# Nineteen Candidates Against a Pentapeptide Repeat Protein

The target is a pentapeptide repeat-containing protein from unclassified Streptomyces, and the binder is a 90-residue minibinder.

Target sequence: MADTMSAMDKVVTAKEDLASRRRYAALQRESFDGGHLASMRLQQVWFTRCTFRRADLRQATLDGCRFKLCDLRGANLSGASLRGVCLAGCDLTGAGLRGRS

Starting binder sequence: MRRMLVDIDIEEPEEEFERFRRSPELRRLVRGYRVEPGIAVTEDGRIRYTISVDVPEEDVDEFIRRVKEIARELGIDLREVTATPFKRLN

Backbone model:
Amino acid sequence: MADTMSAMDKVVTAKEDLASRRRYAALQRESFDGGHLASMRLQQVWFTRCTFRRADLRQATLDGCRFKLCDLRGANLSGASLRGVCLAGCDLTGAGLRGRS
Amino acid sequence: MRRMLVDIDIEEPEEEFERFRRSPELRRLVRGYRVEPGIAVTEDGRIRYTISVDVPEEDVDEFIRRVKEIARELGIDLREVTATPFKRLN
């Protein structure tokens, strides 16, 4: 998805720009709906009011992420790594979580 | 005991954020809490600086009151202070 790829470019840019300042990168109001994000390495990113409706996050590495007020309805998180993830005010209705550990 | 994520937002300039973050008053207040600073570029190109603090729900009202008092004493205009229930996965 073209919009999903644009959002991912912002994640990479934010992480690169902010890592040397010892601060966490935050993305606000981005859409990853229907995104093809399987096996992606997205660790240490904060998402605020982002959407991941029906996104494919199978086997993604999400360790240390924060999701604040995000819409994850129908997202497929099977096999994803979620160590240290913080969820605040998120909607996980219908999200697939099988095999996560 | 329910945990709250308190986000303290300060809009540019960075010097004002650093003066707040480094103040002895804020350092004393947040001692013993998990604290993480962050930065975001908003859609209009402005920079928002955030201090995120993990606070027990019973402490939130007093914690926010003290944050606002410290900001007032330092002449710092807080953009926003919010508290959101959260869950940390292990």

Every structure and binding outcome described here was computed by a model, not measured in an experiment, so none of it should be read as a laboratory finding.

## 1. L5E, R48S, S52F and N90Y

We would like to know, if possible, whether the candidate carrying L5E, R48S, S52F and N90Y should be considered a downgrade from the template, here the starting design.

Prediction: Yes, a downgrade, so the template stays as it is. In the template, the binder's L5, on the first strand, rests against the target's R66. S52, on the third strand, sits against W46 and hydrogen-bonds to R66, while R48 and N90 make only light contacts. The model finds no dependable placement for the new side chains. L5E gives up a greasy contact and S52F puts a large ring where a small polar residue sat. Either could plausibly hurt, but four replacements came together and none can be blamed alone.

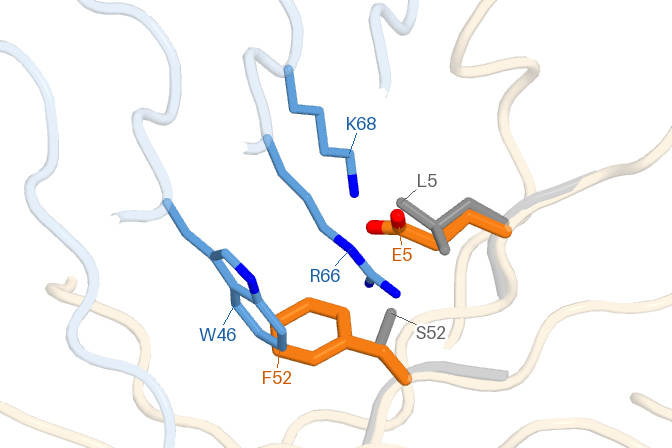
The S52F and L5E replacements, old side chains in gray and new ones in orange, with target residues W46, R66 and K68 in blue. Throughout, dashed lines are the polar contacts of just the one model drawn; the description keeps to bonds found in a majority of the models.

## 2. I39M

Does the I39M candidate show enhanced affinity over the template?

Prediction: Yes, enhanced, and M39 is carried forward into the new template. Position 39 lies on the binder's second strand. I39 rests against the target's L18, and its backbone pairs with that of Y24. M39 keeps the L18 contact and adds one with R23, although the Y24 backbone pairing is not seen in this model. A likely reason is that methionine's longer, flexible side chain can stay on the nonpolar leucine while also lying along the arginine.

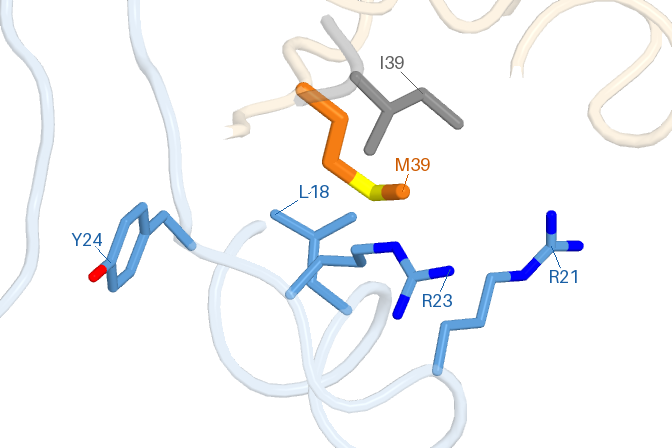
The I39M replacement, with target residues L18, R21, R23 and Y24.

## 3. T50D

Does the T50D candidate outperform the template at binding?

Prediction: No, it underperforms, and T50 is kept. This residue sits on the binder's third strand, where threonine rests against the target's W46. With aspartate there, the model gives no placement firm enough to read new contacts from. The inference is simple: a small, partly nonpolar side chain suits the face of a tryptophan better than a charged one does.

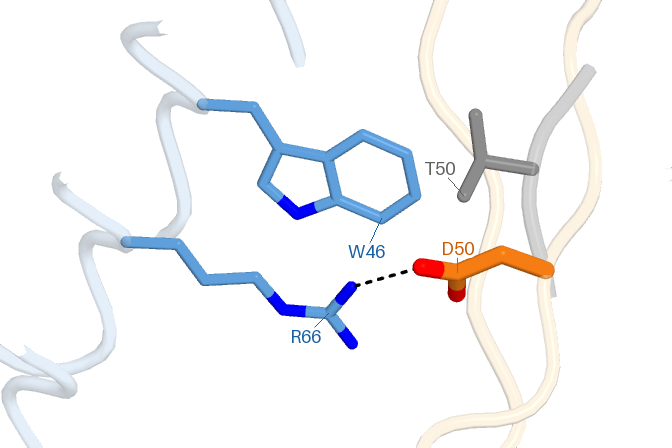
The T50D replacement, with target residues W46 and R66.

## 4. F86M

With respect to the target, does the F86M candidate bind more tightly than the template?

Prediction: Yes, it binds more tightly, and M86 joins M39 in the new template. Position 86 is on the binder's fourth strand, against the target's C86 and A88. Methionine touches the same two residues as phenylalanine did. The differences appear nearby: the binder's L5 now also reaches C86 and A88, and E36 gains a hydrogen bond to Y24, while D7 loses some packing against K68. Perhaps the slimmer methionine leaves room for L5 to share this nonpolar patch.

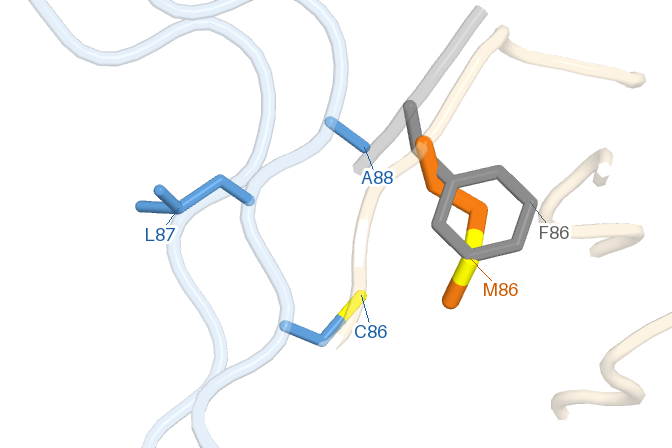
The F86M replacement, with target residues C86, L87 and A88.

## 5. R48K

We would like to know, if possible, whether the R48K candidate should be considered a downgrade from the template.

Prediction: No, essentially a lateral move, so the template keeps R48. This third-strand residue only grazes the target's Q28. K48 forms a hydrogen bond to Q28, yet the predicted binding hardly shifts. Both side chains are long and positively charged, which may be why the exchange matters so little. A new hydrogen bond at a lightly used position need not bring a gain.

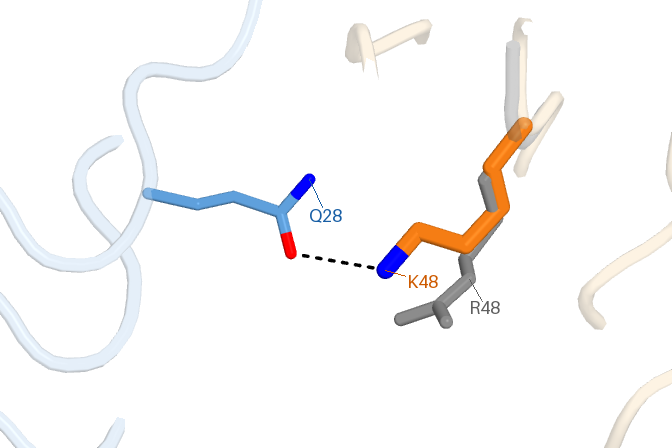
The R48K replacement, with target residue Q28.

## 6. D7E

Does the D7E candidate show enhanced affinity over the template?

Prediction: No, strongly diminished, and D7 stays. On the binder's first strand, D7 forms salt bridges with two positively charged target residues, R66 and K68. Glutamate carries the same negative charge on a side chain one carbon longer, but the model no longer offers a placement it can stand behind. Since the charge is unchanged, the likely problem is size: this spot seems to need the shorter acid.

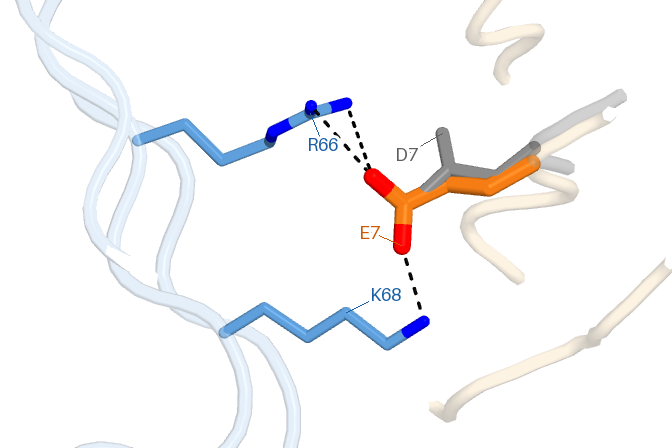
The D7E replacement, with target residues R66 and K68.

## 7. D7V

Does the D7V candidate outperform the template at binding?

Prediction: No, it underperforms by a wide margin, and the template still carries D7. The same two salt bridges, to the target's R66 and K68, are at stake. Valine is close to aspartate in size but has no charge, so it cannot form them, and the modelled complex loses its reliable arrangement. The inference is that D7 matters for its charge as well as for its length.

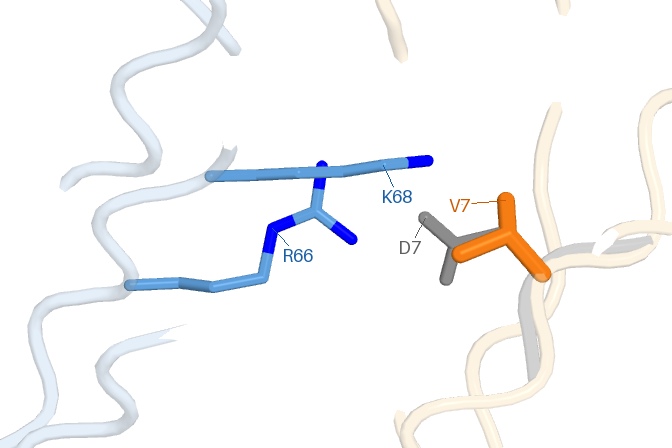
The D7V replacement, with target residues R66 and K68.

## 8. Y49F

With respect to the target, does the Y49F candidate bind more tightly than the template?

Prediction: No; binding is weaker, and Y49 remains. This third-strand tyrosine makes only a light contact with the target's R23. Phenylalanine differs from it by a single missing hydroxyl, and with F49 even that light contact is no longer steady. The ring is still there, so the polar hydroxyl is the probable source of the difference, perhaps by making the residue more at home beside a charged arginine.

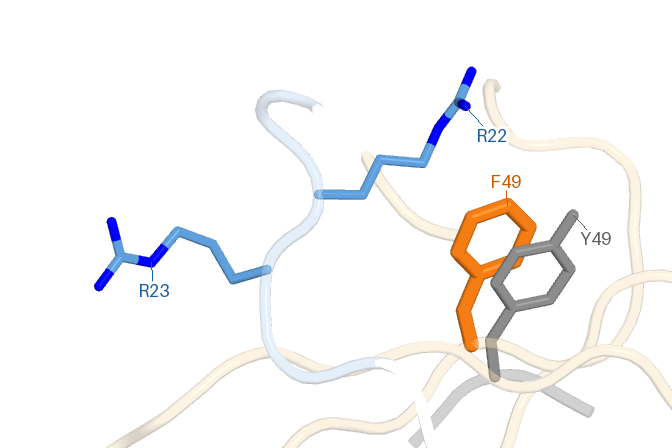
The Y49F replacement, with target residues R22 and R23.

## 9. M39S

We would like to know, if possible, whether the M39S candidate should be considered a downgrade from the template.

Prediction: Yes, a severe downgrade, and M39 is retained. In the template, M39 lies against the target's R23, and its backbone pairs with those of Y24 and A26. Serine could in principle keep the backbone pairing, but it is short and polar and offers little to cover R23. The model finds no convincing pose for it. Bulk and greasiness at position 39 look valuable.

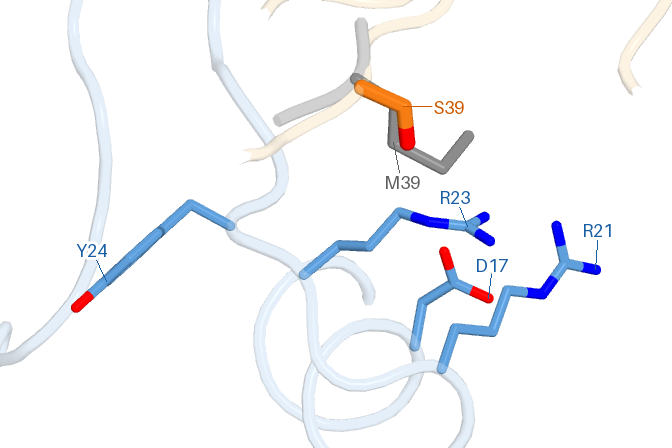
The M39S replacement, with target residues D17, R21, R23 and Y24.

## 10. S52M

Does the S52M candidate show enhanced affinity over the template?

Prediction: No, greatly diminished, so S52 stays. The small third-strand serine sits against the target's W46. Methionine might seem a natural partner for a tryptophan, yet the modelled complex loses its dependable pose. A plausible reason is size: the space beside W46 appears to suit a small side chain, and methionine is much larger.

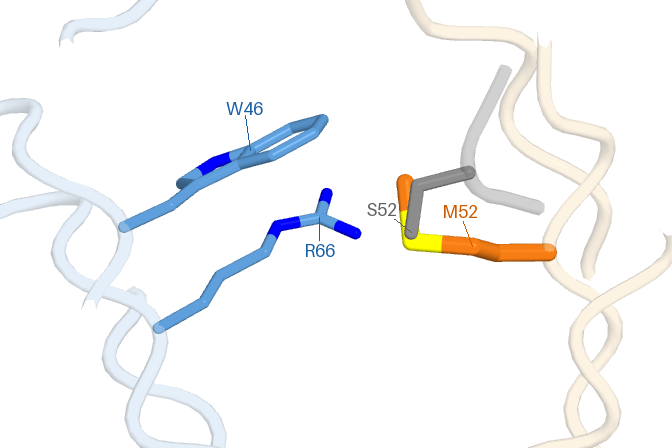
The S52M replacement, with target residues W46 and R66.

## 11. L5V, E14N, P37A and R88Y

Does the candidate combining L5V, E14N, P37A and R88Y outperform the template at binding?

Prediction: No, it underperforms badly, and all four template residues are kept. L5 touches the target's R66, C86 and A88; E14, on the binder's first helix, forms a salt bridge with R23; P37 lightly meets R23, Y24 and W46; and R88, on the fourth strand, rests against G84. None of the replacements has a trustworthy placement. Losing the negative charge of E14 is an obvious cost, but the set does not show how much each replacement contributes.

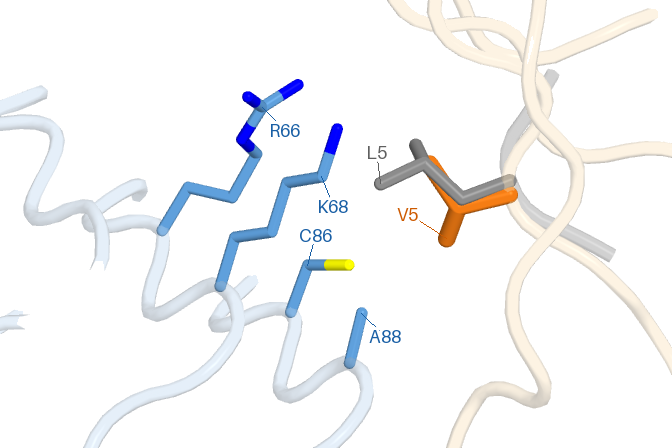
The L5V replacement, with target residues R66, K68, C86 and A88.

## 12. N90A

With respect to the target, does the N90A candidate bind more tightly than the template?

Prediction: No; binding is weaker, and N90 remains. This is the binder's last residue, in a loop that brushes the target's R83 and G84. A90 brushes the same two residues just as lightly. The contacts therefore do not explain the loss. Alanine does lack asparagine's polar group, but no contact in the model ties that to the result.

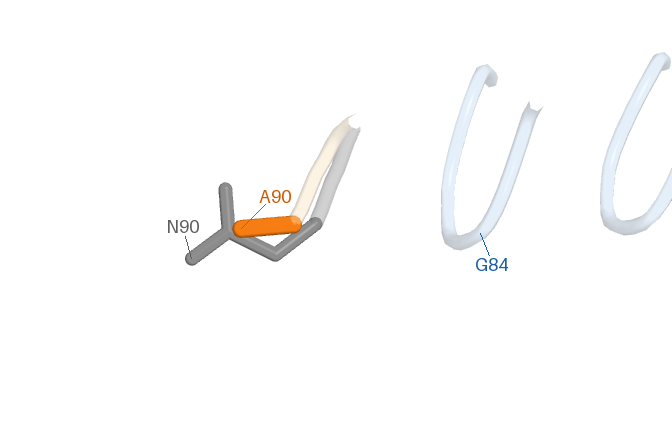
The N90A replacement, with target residue G84.

## 13. E14P, F17Q, E36R and E43Q

We would like to know, if possible, whether the candidate with E14P, F17Q, E36R and E43Q should be considered a downgrade from the template.

Prediction: Yes, a large downgrade, and the template is unchanged. Here the binder settles on the target in a different pose. E14 loses its salt bridge with the target's R23, F17 its light touch on R23, and E36, on the second strand, its contacts with Y24 and W46. The one new contact is a hydrogen bond from the backbone of Q43 to R83. Removing two acids from a surface rich in arginine is a likely handicap, though the four effects cannot be separated.

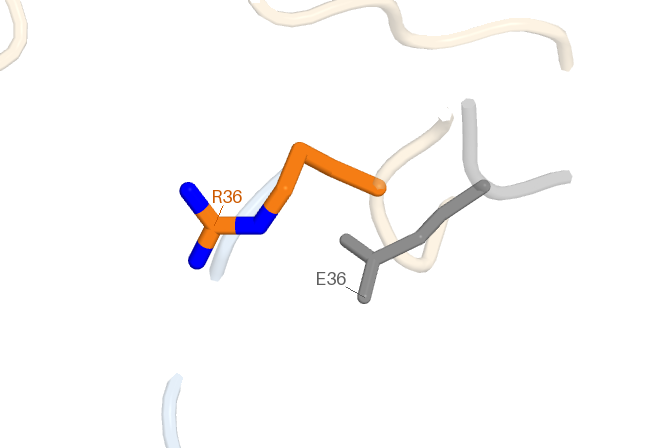
The E36R replacement, with the old binder laid onto the new pose and no target residue close enough to be drawn.

## 14. E14K, A40R, S52D and M86Y

Does the candidate carrying E14K, A40R, S52D and M86Y show enhanced affinity over the template?

Prediction: No, heavily diminished, so none of the four is adopted. E14 holds the target's R23 through a salt bridge, A40 on the second strand rests against Q28, S52 sits by W46, and M86 covers C86 and A88. No reliable pose emerges with the replacements in place. E14K is the easiest to fault, since it sets a positive charge where an arginine had a negative partner, but the others may contribute too.

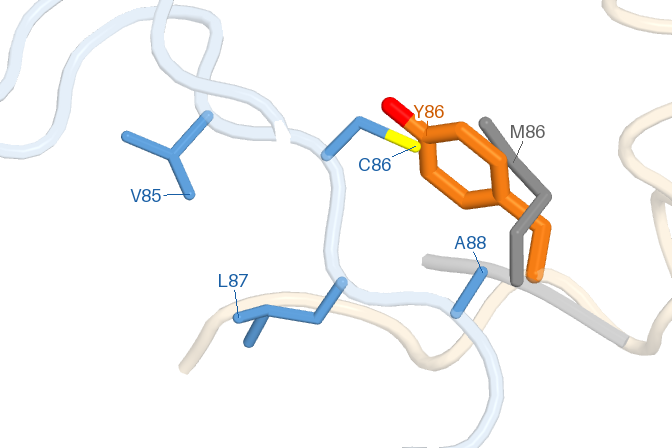
The M86Y replacement, with target residues V85, C86, L87 and A88.

## 15. E36Y, M39V, Y49Q and N90D

Does the candidate with E36Y, M39V, Y49Q and N90D outperform the template at binding?

Prediction: No, it falls far short, and the template stands. E36 hydrogen-bonds to the target's Y24 and also touches W46; M39 covers R23 and pairs through its backbone with Y24 and A26; Y49 and N90 make light contacts. The model cannot place the new side chains with any assurance. M39V shortens a side chain that reaches R23, which may hurt, but the result belongs to the whole set.

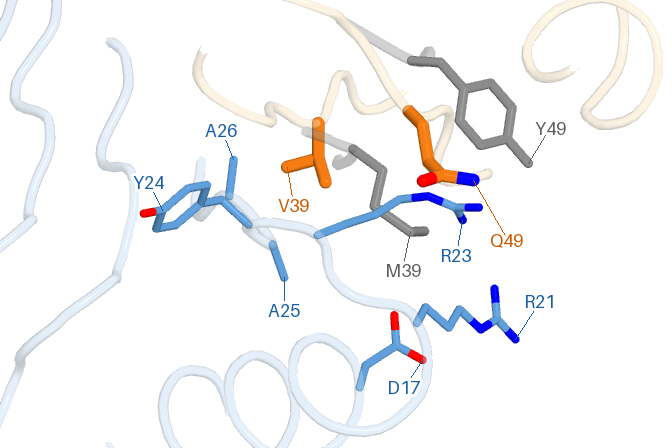
The M39V and Y49Q replacements, with target residues D17, R21, R23, Y24, A25 and A26.

## 16. T42D, T82H, M86N and K87R

With respect to the target, does the candidate with T42D, T82H, M86N and K87R bind more tightly than the template?

Prediction: No; binding is much weaker, and the template is kept. T42 has no steady contact with the target. On the fourth strand, T82 hydrogen-bonds to K68, M86 covers C86 and A88, and K87 pairs with L87 backbone to backbone. The replacements leave no well-defined pose. M86N swaps a greasy side chain for a polar one on a nonpolar patch, a reasonable suspect but not an isolated one.

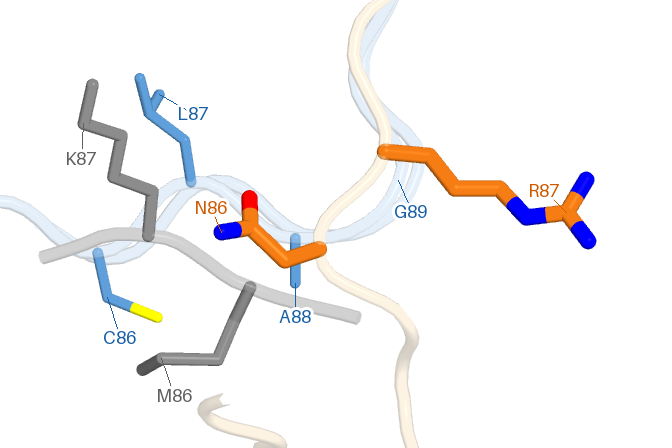
The M86N and K87R replacements, with target residues C86, L87, A88 and G89.

## 17. T82D

We would like to know, if possible, whether the T82D candidate should be considered a downgrade from the template.

Prediction: Yes, a marked downgrade, and T82 stays for now. The local change looks attractive, because the hydrogen bond to the target's K68 becomes a salt bridge. Elsewhere, though, the binder's E36 loses its contacts with Y24, and R88 loses its contact with G84. Those losses fit the poorer result, but the contacts do not show why one replacement on the fourth strand should cause them.

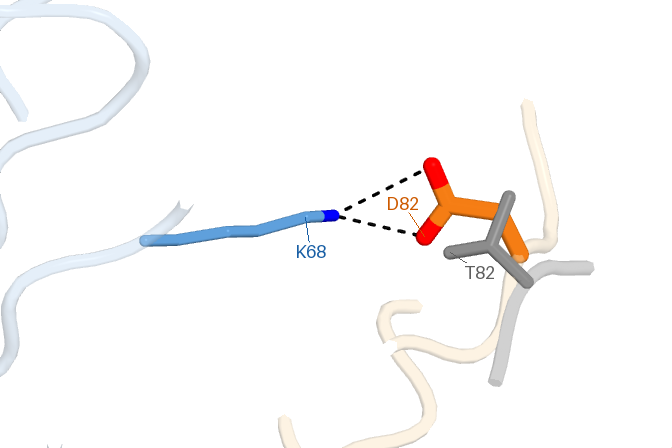
The T82D replacement, with target residue K68.

## 18. V41I, R79V, T82E and K87I

Does the candidate combining V41I, R79V, T82E and K87I show enhanced affinity over the template?

Prediction: Yes, enhanced, and all four replacements enter the new template. E82 forms a salt bridge with the target's K68 in place of T82's hydrogen bond. I87 keeps the backbone pairing with L87, while positions 41 and 79 have no steady target contact before or after. Elsewhere, M39 gains contact with A25, and Y49 sits more firmly against R23. The added opposite charge beside K68 may help, but the gain belongs to the four together.

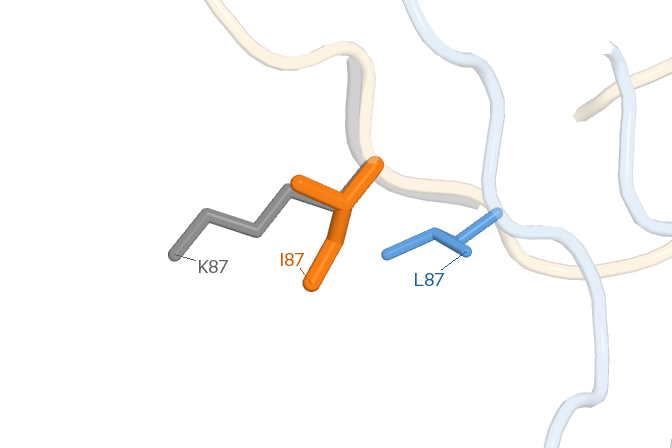
The K87I replacement, with target residue L87.

## 19. E14L

Does the E14L candidate outperform the template at binding?

Prediction: No, it underperforms severely, and E14 is kept. This first-helix glutamate both rests against the target's R23 and forms a salt bridge with it. L14 has no steady contact with the target. The damage spreads: P37 loses its backbone pairing with Y24, M39 its contact with A25, and Y49 its contact with R23. Leucine has no charge to offer an arginine, which is the likeliest root of the loss.

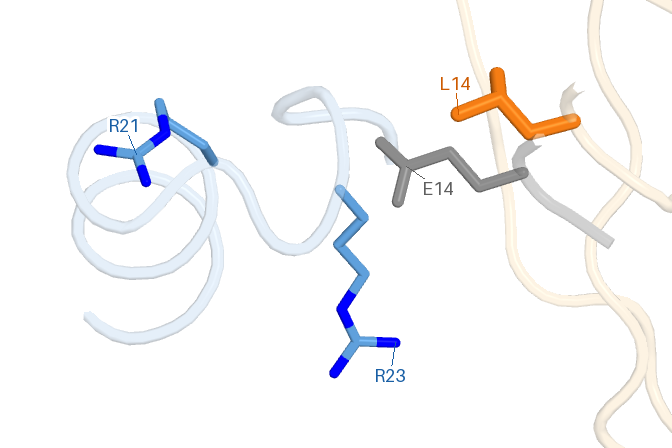
The E14L replacement, with target residues R21 and R23.

The best design overall is therefore candidate 18, which carries I39M, V41I, R79V, F86M, T82E and K87I. Its predicted binding is far better than that of the starting design.

Final binder sequence: MRRMLVDIDIEEPEEEFERFRRSPELRRLVRGYRVEPGMAITEDGRIRYTISVDVPEEDVDEFIRRVKEIARELGIDLVEVEATPMIRLN

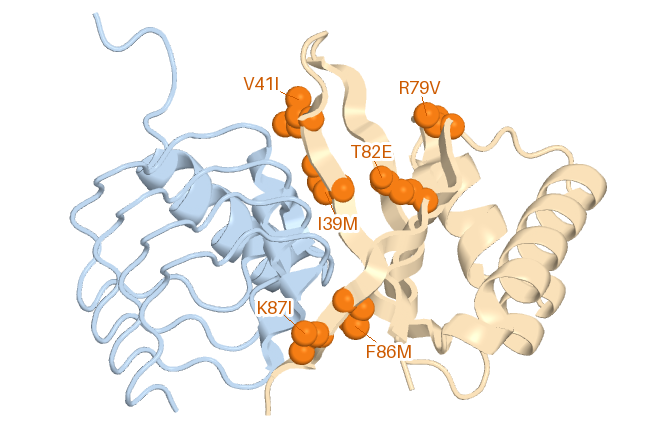
The whole final complex, with the target in pale blue, the binder in pale orange and the side chains that differ from the start as orange spheres.

## What this target wants from a binder

The predictions favor a binder that answers the target's positive charges with well-placed acids. D7 is the clearest case: it meets R66 and K68, and neither a longer acid nor an uncharged residue of similar size is tolerated. E14 serves R23, and leucine alone is enough to undo it; asparagine, proline and lysine also appeared only in losing sets. At position 82, glutamate facing K68 belongs to the best design, but aspartate makes a salt bridge there too and fares far worse, so charge alone is no guarantee.

Between these charges, the predictions favor flexible, greasy side chains. Methionine at 39 improves on isoleucine, while serine is much worse. Methionine at 86, over C86 and A88, improves on phenylalanine; tyrosine and asparagine there appeared only in losing sets. L5 shares that patch and seems worth keeping, though it was never tested alone.

Near W46, small is favored. S52 does not tolerate methionine, and T50 does not tolerate aspartate. Y49 is best left as tyrosine beside R23, and N90 is best left alone, though its contacts do not say why. Position 48 is forgiving, at least between arginine and lysine.

What to avoid, then, is bulk at 52, lost or resized acid at 7, lost charge at 14, and a short polar residue at 39. A new contact with the target is not proof of a gain either: R48K and T82D each make one, and neither is predicted to improve binding.